# Mutating a minibinder against a bacterial monooxygenase

The target was a bacterial antibiotic biosynthesis monooxygenase, or possibly one domain of it, and the binder was a helical protein of 90 residues.

Target sequence: MDLRPVSKGIGIIILVIDGGAGQLPNVIGIGVEHMYVATNRIKVKKGFGKDMEELFRSRGEVAKEPGFIDFELWQQEGVDEHEEYLVVSRWESEEHHNQWTRSDSFKAAHSGPPTDYIMGRGEFSSYQIRLAYPAEK

Starting binder: SNEESAAELEELAELIDELEDLLEEVEESSGAEQARLWNRAFDLIDEYFDRLNAVAAASPDFRRVVRRLENRLINTAYNLSFYDPAKRRQ

Co-folded model of the target and the binder:
Amino acid sequence: MDLRPVSKGIGIIILVIDGGAGQLPNVIGIGVEHMYVATNRIKVKKGFGKDMEELFRSRGEVAKEPGFIDFELWQQEGVDEHEEYLVVSRWESEEHHNQWTRSDSFKAAHSGPPTDYIMGRGEFSSYQIRLAYPAEK
Amino acid sequence: SNEESAAELEELAELIDELEDLLEEVEESSGAEQARLWNRAFDLIDEYFDRLNAVAAASPDFRRVVRRLENRLINTAYNLSFYDPAKRRQ
Repeated sequence: MDLRPVSKGIGIIILVIDGGAGQLPNVIGIGVEHMYVATNRIKVKKGFGKDMEELFRSRGEVAKEPGFIDFELWQQEGVDEHEEYLVVSRWESEEHHNQWTRSDSFKAAHSGPPTDYIMGRGEFSSYQIRLAYPAEK
Repeated sequence: SNEESAAELEELAELIDELEDLLEEVEESSGAEQARLWNRAFDLIDEYFDRLNAVAAASPDFRRVVRRLENRLINTAYNLSFYDPAKRRQ
């Protein structure tokens, strides 16, 4: 019987225990100072939030790109006149993200939402993670 | 030289301004004309990336300005993706 769970790609912490060392292999092998975050802030006409969400659910081809780590879609709270989202992706490096944006895969992929309900243009921002504290226990 | 790099960056900033205007033309067009403008815009984005990278290699002091201009190119690329001529929305 195999009790190992089906992994969702989250890092694995392998604890190596011997008679003296207590060294912990760190499966978060990507240094936080190397991780790059790309964000797109997108305003959506009121009532079209679910259409926005479904569009990104059906366009997961970016998950196969070199250096891609994960994707999240954040809905901003407290906005009444429209709906607003932050499209957040994490990459092993700025170069990986930028190579993807220049690729034929990016040009062929439909990673953006339909224009009918987008209010204005999205706003791209980029970040380097400088400090992170993982949860304990 | 840094003088040559500064002149290149000034030219690229103006070209990127024009590229952002081209994005508006893409948004306002349709059919074969939209496809043509869309492809043209991506060709320009690729060219301007290469020129910006060459400036950063030649003049590391301008890396912050290069990054700012590259972010405008990336922003344009993302906004162009809304108008991919090969795709139909349902």

The site on the target lay between a helical stretch, running from E94 to H110, and strands carrying N40 and F124. It offered the aromatic side chains of H97, W100, F106 and F124, along with the positive charges of R102, K107 and R121. The binder laid helix 3 against the aromatic group, while helix 2 faced target R102 and K107 and helix 1 faced target R121.

Each mutant was made from the best design so far, called the incumbent. All structures and changes in binding were predicted, not measured.

## Mutant 1

With Y to I at position 78, the predicted hold on the target was far looser than the incumbent's. The tyrosine, on helix 3, had nestled among target N40, H97, W100, F106 and F124 and hydrogen-bonded to H97. The mutant could not be placed reliably, but a short, branched isoleucine probably could not fill the space left by the ring.

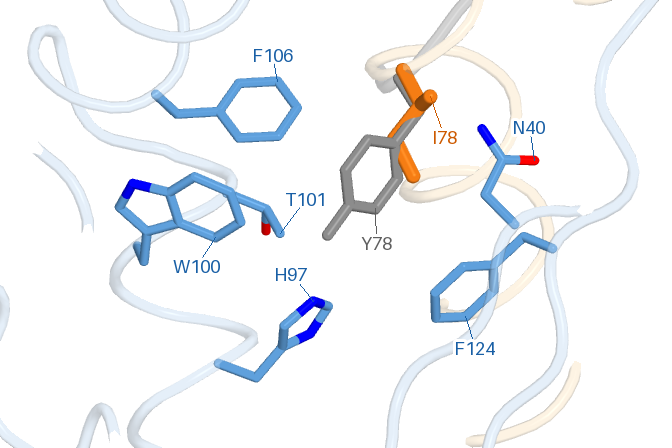
Y (gray) to I (orange) at position 78, with target residues including H97, W100, F106 and F124 in blue. Here and below, any dashes link polar atoms that lie close in one sampled model; the text counts only contacts that most of the models share.

## Mutant 2

Changing P to G at position 85 was predicted to strengthen binding, and this mutant became the incumbent. Neither residue at this loop position touched the target steadily. Elsewhere, binder Y78 gained contact with target T101, while binder E20 and K87 lost theirs with target R121 and H110, respectively. Glycine may have relaxed the loop, but the contacts did not clearly explain the gain.

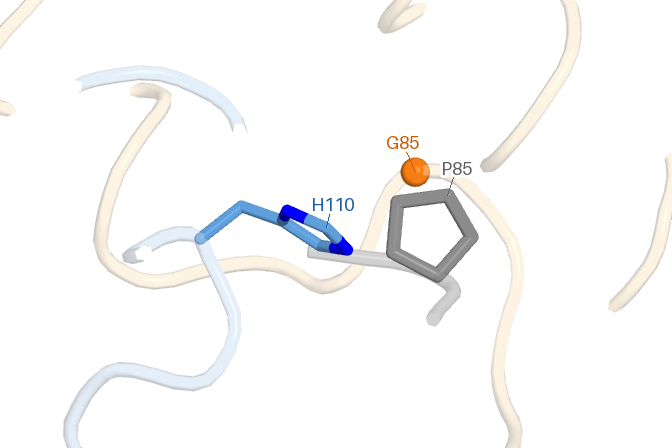
P to G at position 85, with target H110.

## Mutant 3

Modelled binding improved with I to L at position 74, and the mutation was carried forward. Leucine kept this helix 3 position's contacts with target H97, N98 and F124 and added T101, while binder F49 now reached target N98. Moving the side chain's branch one carbon outward probably gave a better fit against the target helix.

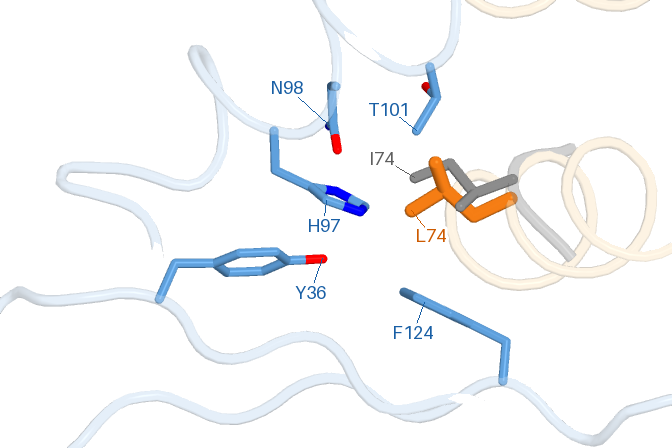
I to L at position 74, with target H97, N98, T101 and F124.

## Mutant 4

Predicted affinity after K to R at position 87 stood about level with that of the incumbent, which was retained. The exchange preserved a positive charge in a loop where neither side chain made lasting contact with the target.

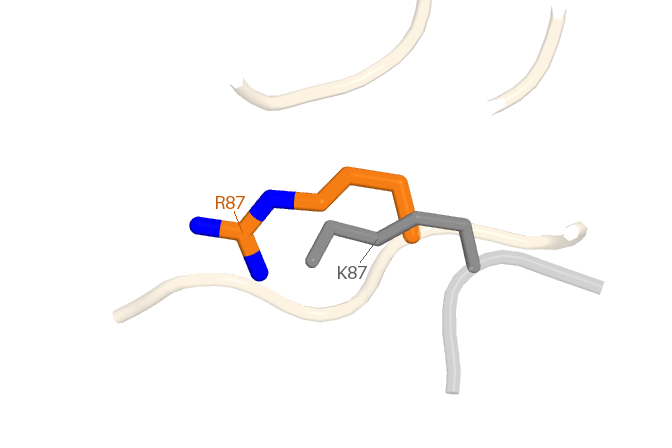
K to R at position 87, with no target residue near enough to draw.

## Mutant 5

Combining E to D at position 27, D to V at position 46 and Y to F at position 78 was predicted to make a far looser partner. The mutations shortened the acid paired with target R121, removed an acid paired with target R102, and deleted the hydroxyl bonded to target H97. No dependable bound structure emerged, and the loss could not be assigned to any one change.

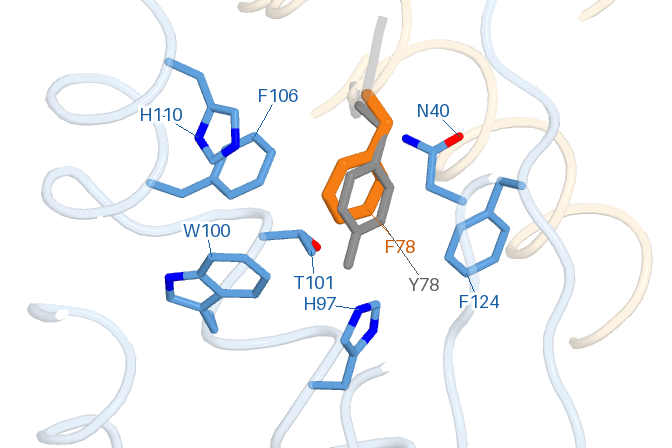
Y to F at position 78, with target H97, W100, F106 and F124.

## Mutant 6

With E to W at position 27, N to T at position 71 and S to L at position 81, the computed hold was about as firm as the incumbent's, and the set was not kept. Tryptophan lay against target R121 without the old salt bridge, although binder E24 formed one instead. Threonine touched target F124 but lost the hydrogen bond to S126, and leucine added target A109. Gains and losses may have cancelled.

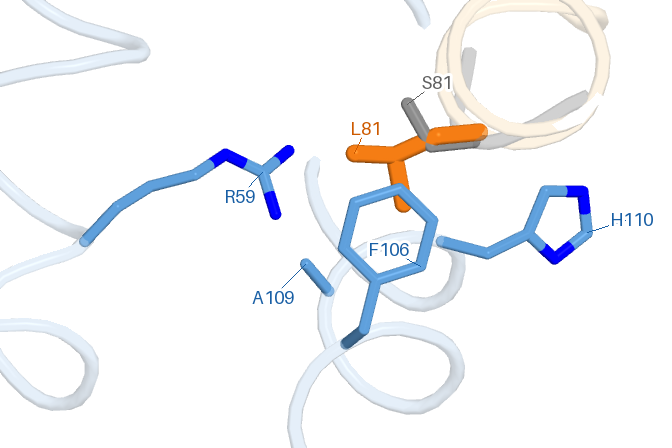
S to L at position 81, with target R59, F106, A109 and H110.

## Mutant 7

The mutant with L to P at position 74 was expected to bind far less strongly. Leucine had rested against target H97, N98, T101 and F124, whereas the proline mutant had no well-defined placement. Proline lacks the backbone hydrogen needed for helical hydrogen bonding, so it probably distorted helix 3 in the middle of the interface.

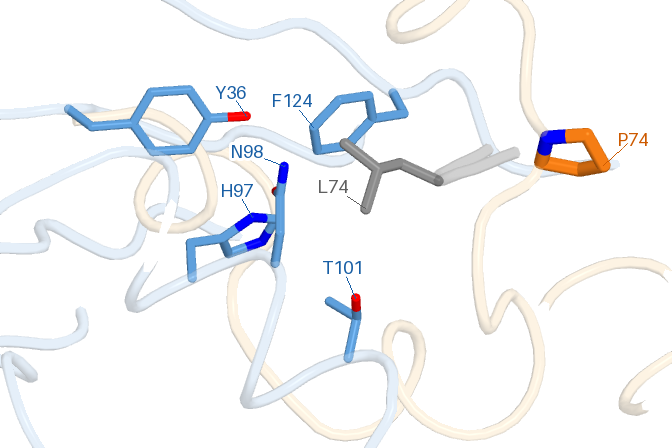
L to P at position 74, overlaid on the earlier design's pose, with target H97, N98, T101 and F124.

## Mutant 8

Predicted binding was essentially unchanged by L to N at position 74, so leucine stayed. Asparagine still lay against target H97 and F124, and its amide formed hydrogen bonds to N98 and T101 where leucine had only packed. This partly polar patch apparently accepted either kind of interaction from side chains of similar shape.

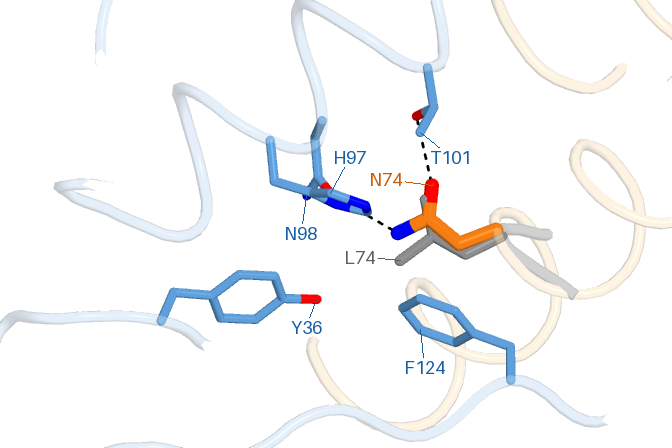
L to N at position 74, with target H97, N98, T101 and F124.

## Mutant 9

After N to E at position 75, computed affinity stood roughly level with the incumbent's, and the mutation was set aside. Both side chains reached from helix 3 to touch target F124 and hydrogen-bond to its backbone. Glutamate also met target E123, a like charge, with no evident net effect.

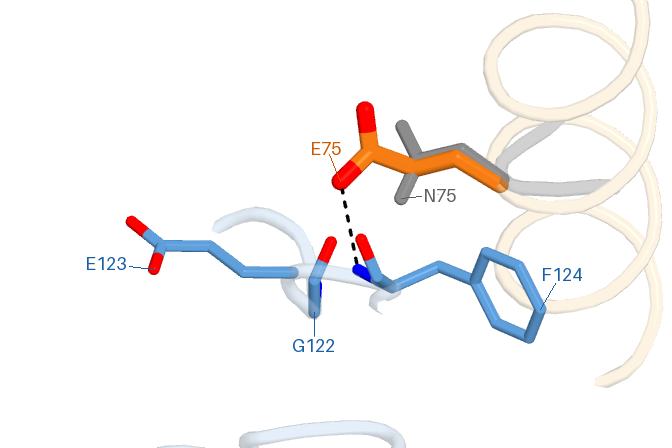
N to E at position 75, with target G122, E123 and F124.

## Mutant 10

Together, E to K at position 70, L to N at position 74 and K to R at position 87 made a tighter predicted partner, which became the incumbent. On helix 3, E70 had sat near the like charge of target E94, whereas lysine only grazed E94 and N98. Binder N74 again bonded to target N98 and T101, and binder R87 made no steady contact. Since the latter two mutations had each been neutral alone, relief of charge repulsion was a plausible cause, though position 70 was not tested separately.

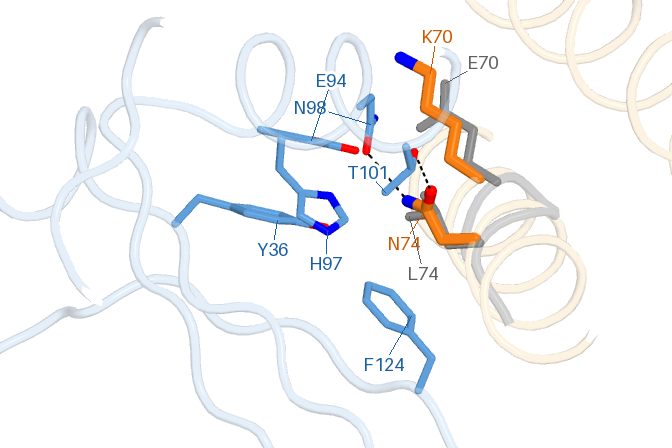
L to N at position 74 and E to K at position 70, with target E94, H97, N98 and T101.

## Mutant 11

With F to R at position 42, D to S at position 46 and S to N at position 81, the modelled hold was looser than the incumbent's. On helix 2, arginine traded packing against target F106 and K107 for a hydrogen bond to the T101 backbone, and serine bonded to target R102 without a salt bridge. Asparagine added bonds to target H110 and the F106 backbone. The new hydrogen bonds apparently did not repay the lost packing and charge pairing.

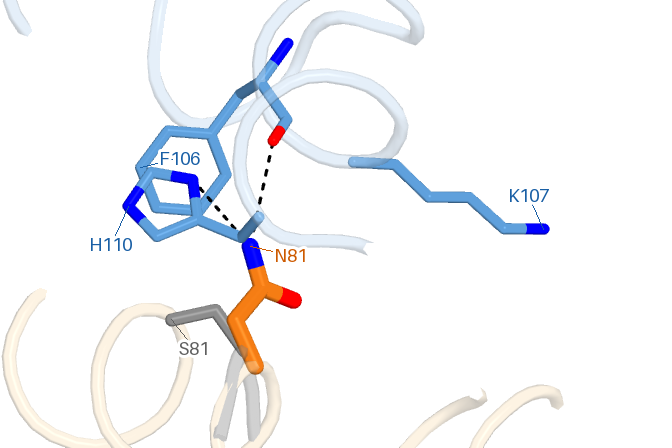
S to N at position 81, with target F106, K107 and H110.

## Mutant 12

The mutant with D to E at position 46 was predicted to bind less strongly. Glutamate kept the salt bridge to target R102, but the hydrogen bond from the binder's backbone to that arginine disappeared. The extra methylene probably disturbed an arrangement in which aspartate allowed both interactions at once.

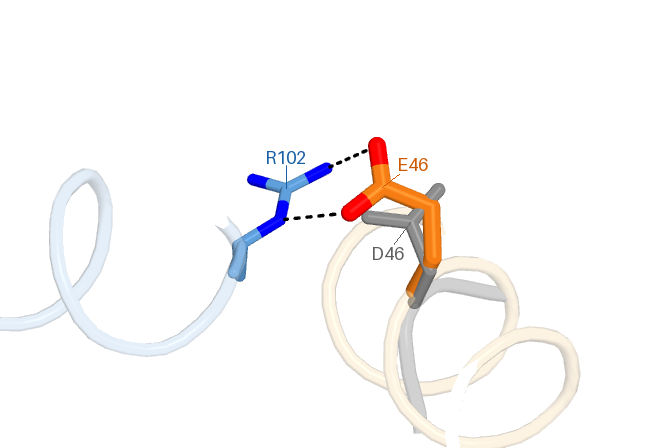
D to E at position 46, with target R102.

## Mutant 13

Computed binding was severely impaired by F to E at position 49. The phenylalanine, on helix 2, had covered target N98 and R102. Glutamate touched only R102, forming no salt bridge, and binder D46 lost its backbone bond to that arginine. The ring may have helped to position R102, and a partly buried carboxylate would also be costly to strip of water.

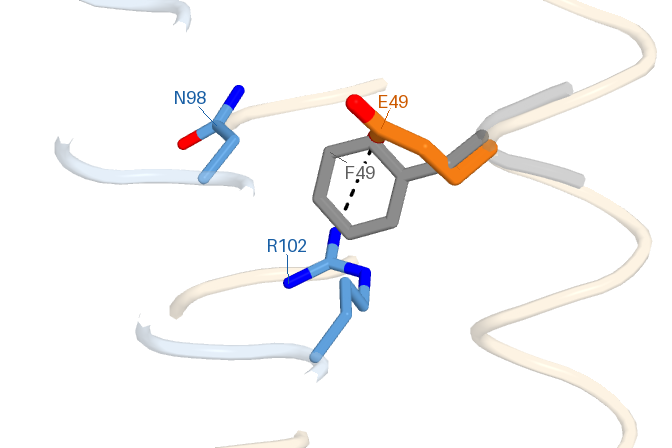
F to E at position 49, with target N98 and R102.

## Mutant 14

Expected affinity after Y to F at position 78 stood about level with the incumbent's, and tyrosine was retained. Phenylalanine lost both the packing and the hydrogen bond with target H97 but kept N40, W100, T101, F106 and F124. Set beside mutant 1, this suggested that the ring mattered much more than the hydroxyl. It also cast suspicion on the other two changes in mutant 5, although that background differed.

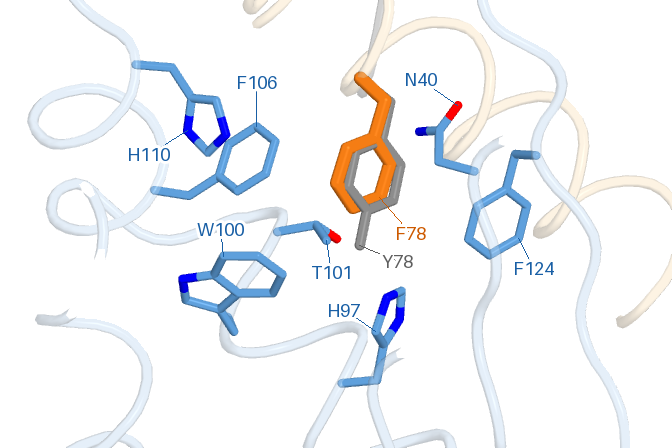
Y to F at position 78, with target N40, H97, W100, F106 and F124.

## Mutant 15

Introducing E to K at position 27, D to L at position 46 and A to G at position 77 gave a far looser predicted partner. The first two mutations removed salt bridges to target R121 and R102, and glycine, a poor helix former, scarcely reached target F106. Binder E20 and E24 picked up interactions with target R121, apparently without making up the loss. The individual costs could not be separated.

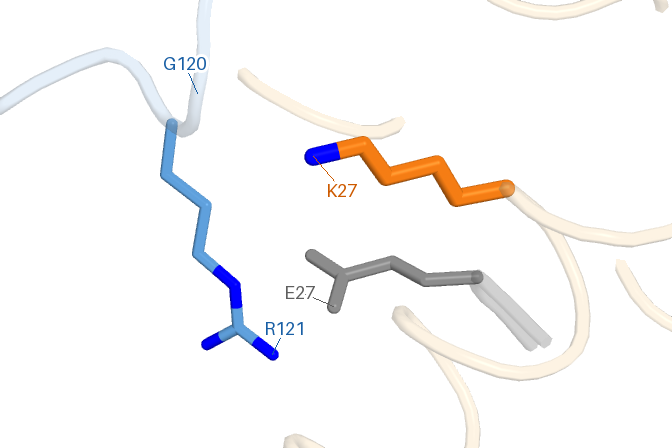
E to K at position 27, with target G120 and R121.

## Mutant 16

The mutant with E to L at position 24, D to L at position 50 and S to F at position 81 was expected to bind less strongly. Binder L24 leaned on target R121 and binder F81 added target A109. However, target R102 lost its salt bridge from position 50 and its bond to the backbone of binder D46. A weakened grip on that arginine may have outweighed the added nonpolar contact.

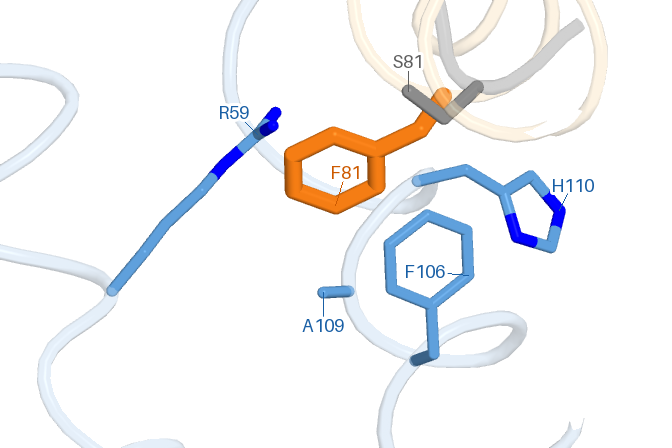
S to F at position 81, with target R59, F106, A109 and H110.

## Mutant 17

Predicted binding was greatly impaired by D to H at position 46. Histidine offered target R102 a side-chain hydrogen bond in place of the salt bridge and backbone bond. A new bond from binder N39 to target K107 did not appear to compensate. The drop exceeded that with glutamate, suggesting that both charge and size mattered here.

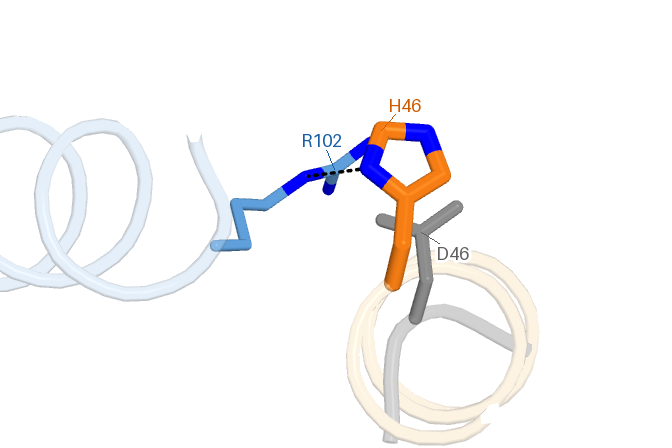
D to H at position 46, with target R102.

## Mutant 18

Modelled affinity after A to Y at position 77 stood far below the incumbent's. Alanine, on helix 3, had touched only target F106, whereas tyrosine also reached T101 and R102. Elsewhere, binder E27 stopped packing against target R121. Despite its wider contacts, the large ring probably crowded a space suited to a methyl group.

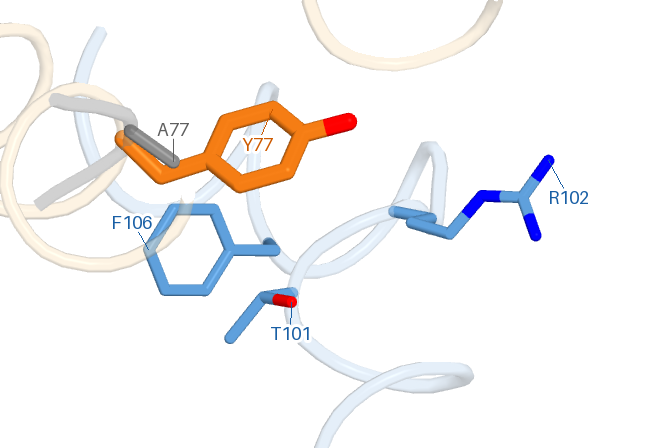
A to Y at position 77, with target T101, R102 and F106.

## Mutant 19

With N to I at position 71, the binder was predicted to be an essentially unchanged partner, and the incumbent remained. Isoleucine kept this helix 3 position against target F124 but gave up the hydrogen bond to S126. As in mutant 6, that bond appeared dispensable.

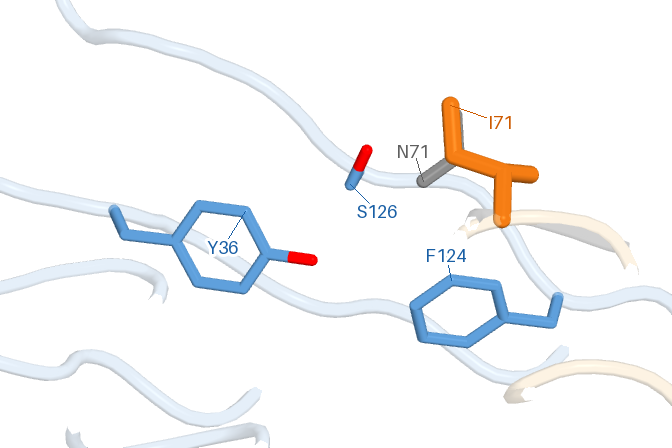
N to I at position 71, with target Y36, F124 and S126.

## The best design and what the target favored

Mutant 10 was the best design overall, with far stronger predicted binding than the start. It differed from the start by E to K at position 70, I to N at position 74, P to G at position 85 and K to R at position 87. Its confidently modelled interface also included a salt bridge from binder R67 to target E94.

Final binder: SNEESAAELEELAELIDELEDLLEEVEESSGAEQARLWNRAFDLIDEYFDRLNAVAAASPDFRRVVRRLKNRLNNTAYNLSFYDGARRRQ

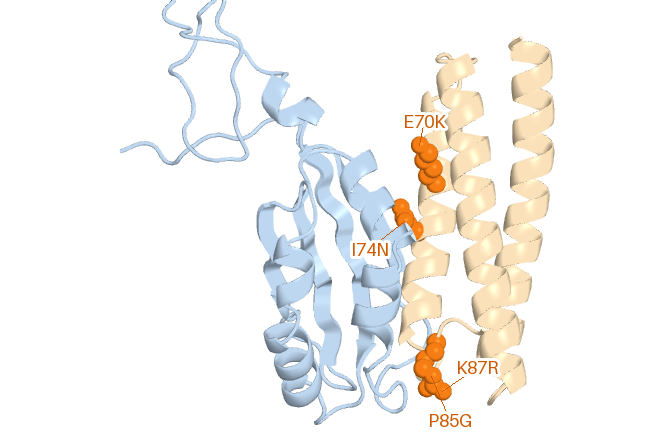
The final complex, with the target in pale blue, the binder in pale orange and side chains that differ from the start as orange spheres.

On binder helix 3, the predictions favored an aromatic ring at position 78, either Y or F, seated among target W100, F106 and F124. Beside it they favored a small alanine at 77 and either L or N at 74, both of which reached target T101. On helix 2, they favored a short acid at 46 and a phenylalanine at 49 around target R102. Binder E27, F42 and D50 made supporting contacts, but were changed only in combinations. Glycine was preferred to proline at loop position 85, and replacing the acid at 70, near target E94, probably helped.

Binder positions 71, 75 and 87 tolerated the substitutions tried. The predictions weighed against proline at 74, bulk at 77, loss of the ring at 78, an acid at 49, and even a conservative replacement of the aspartate at 46.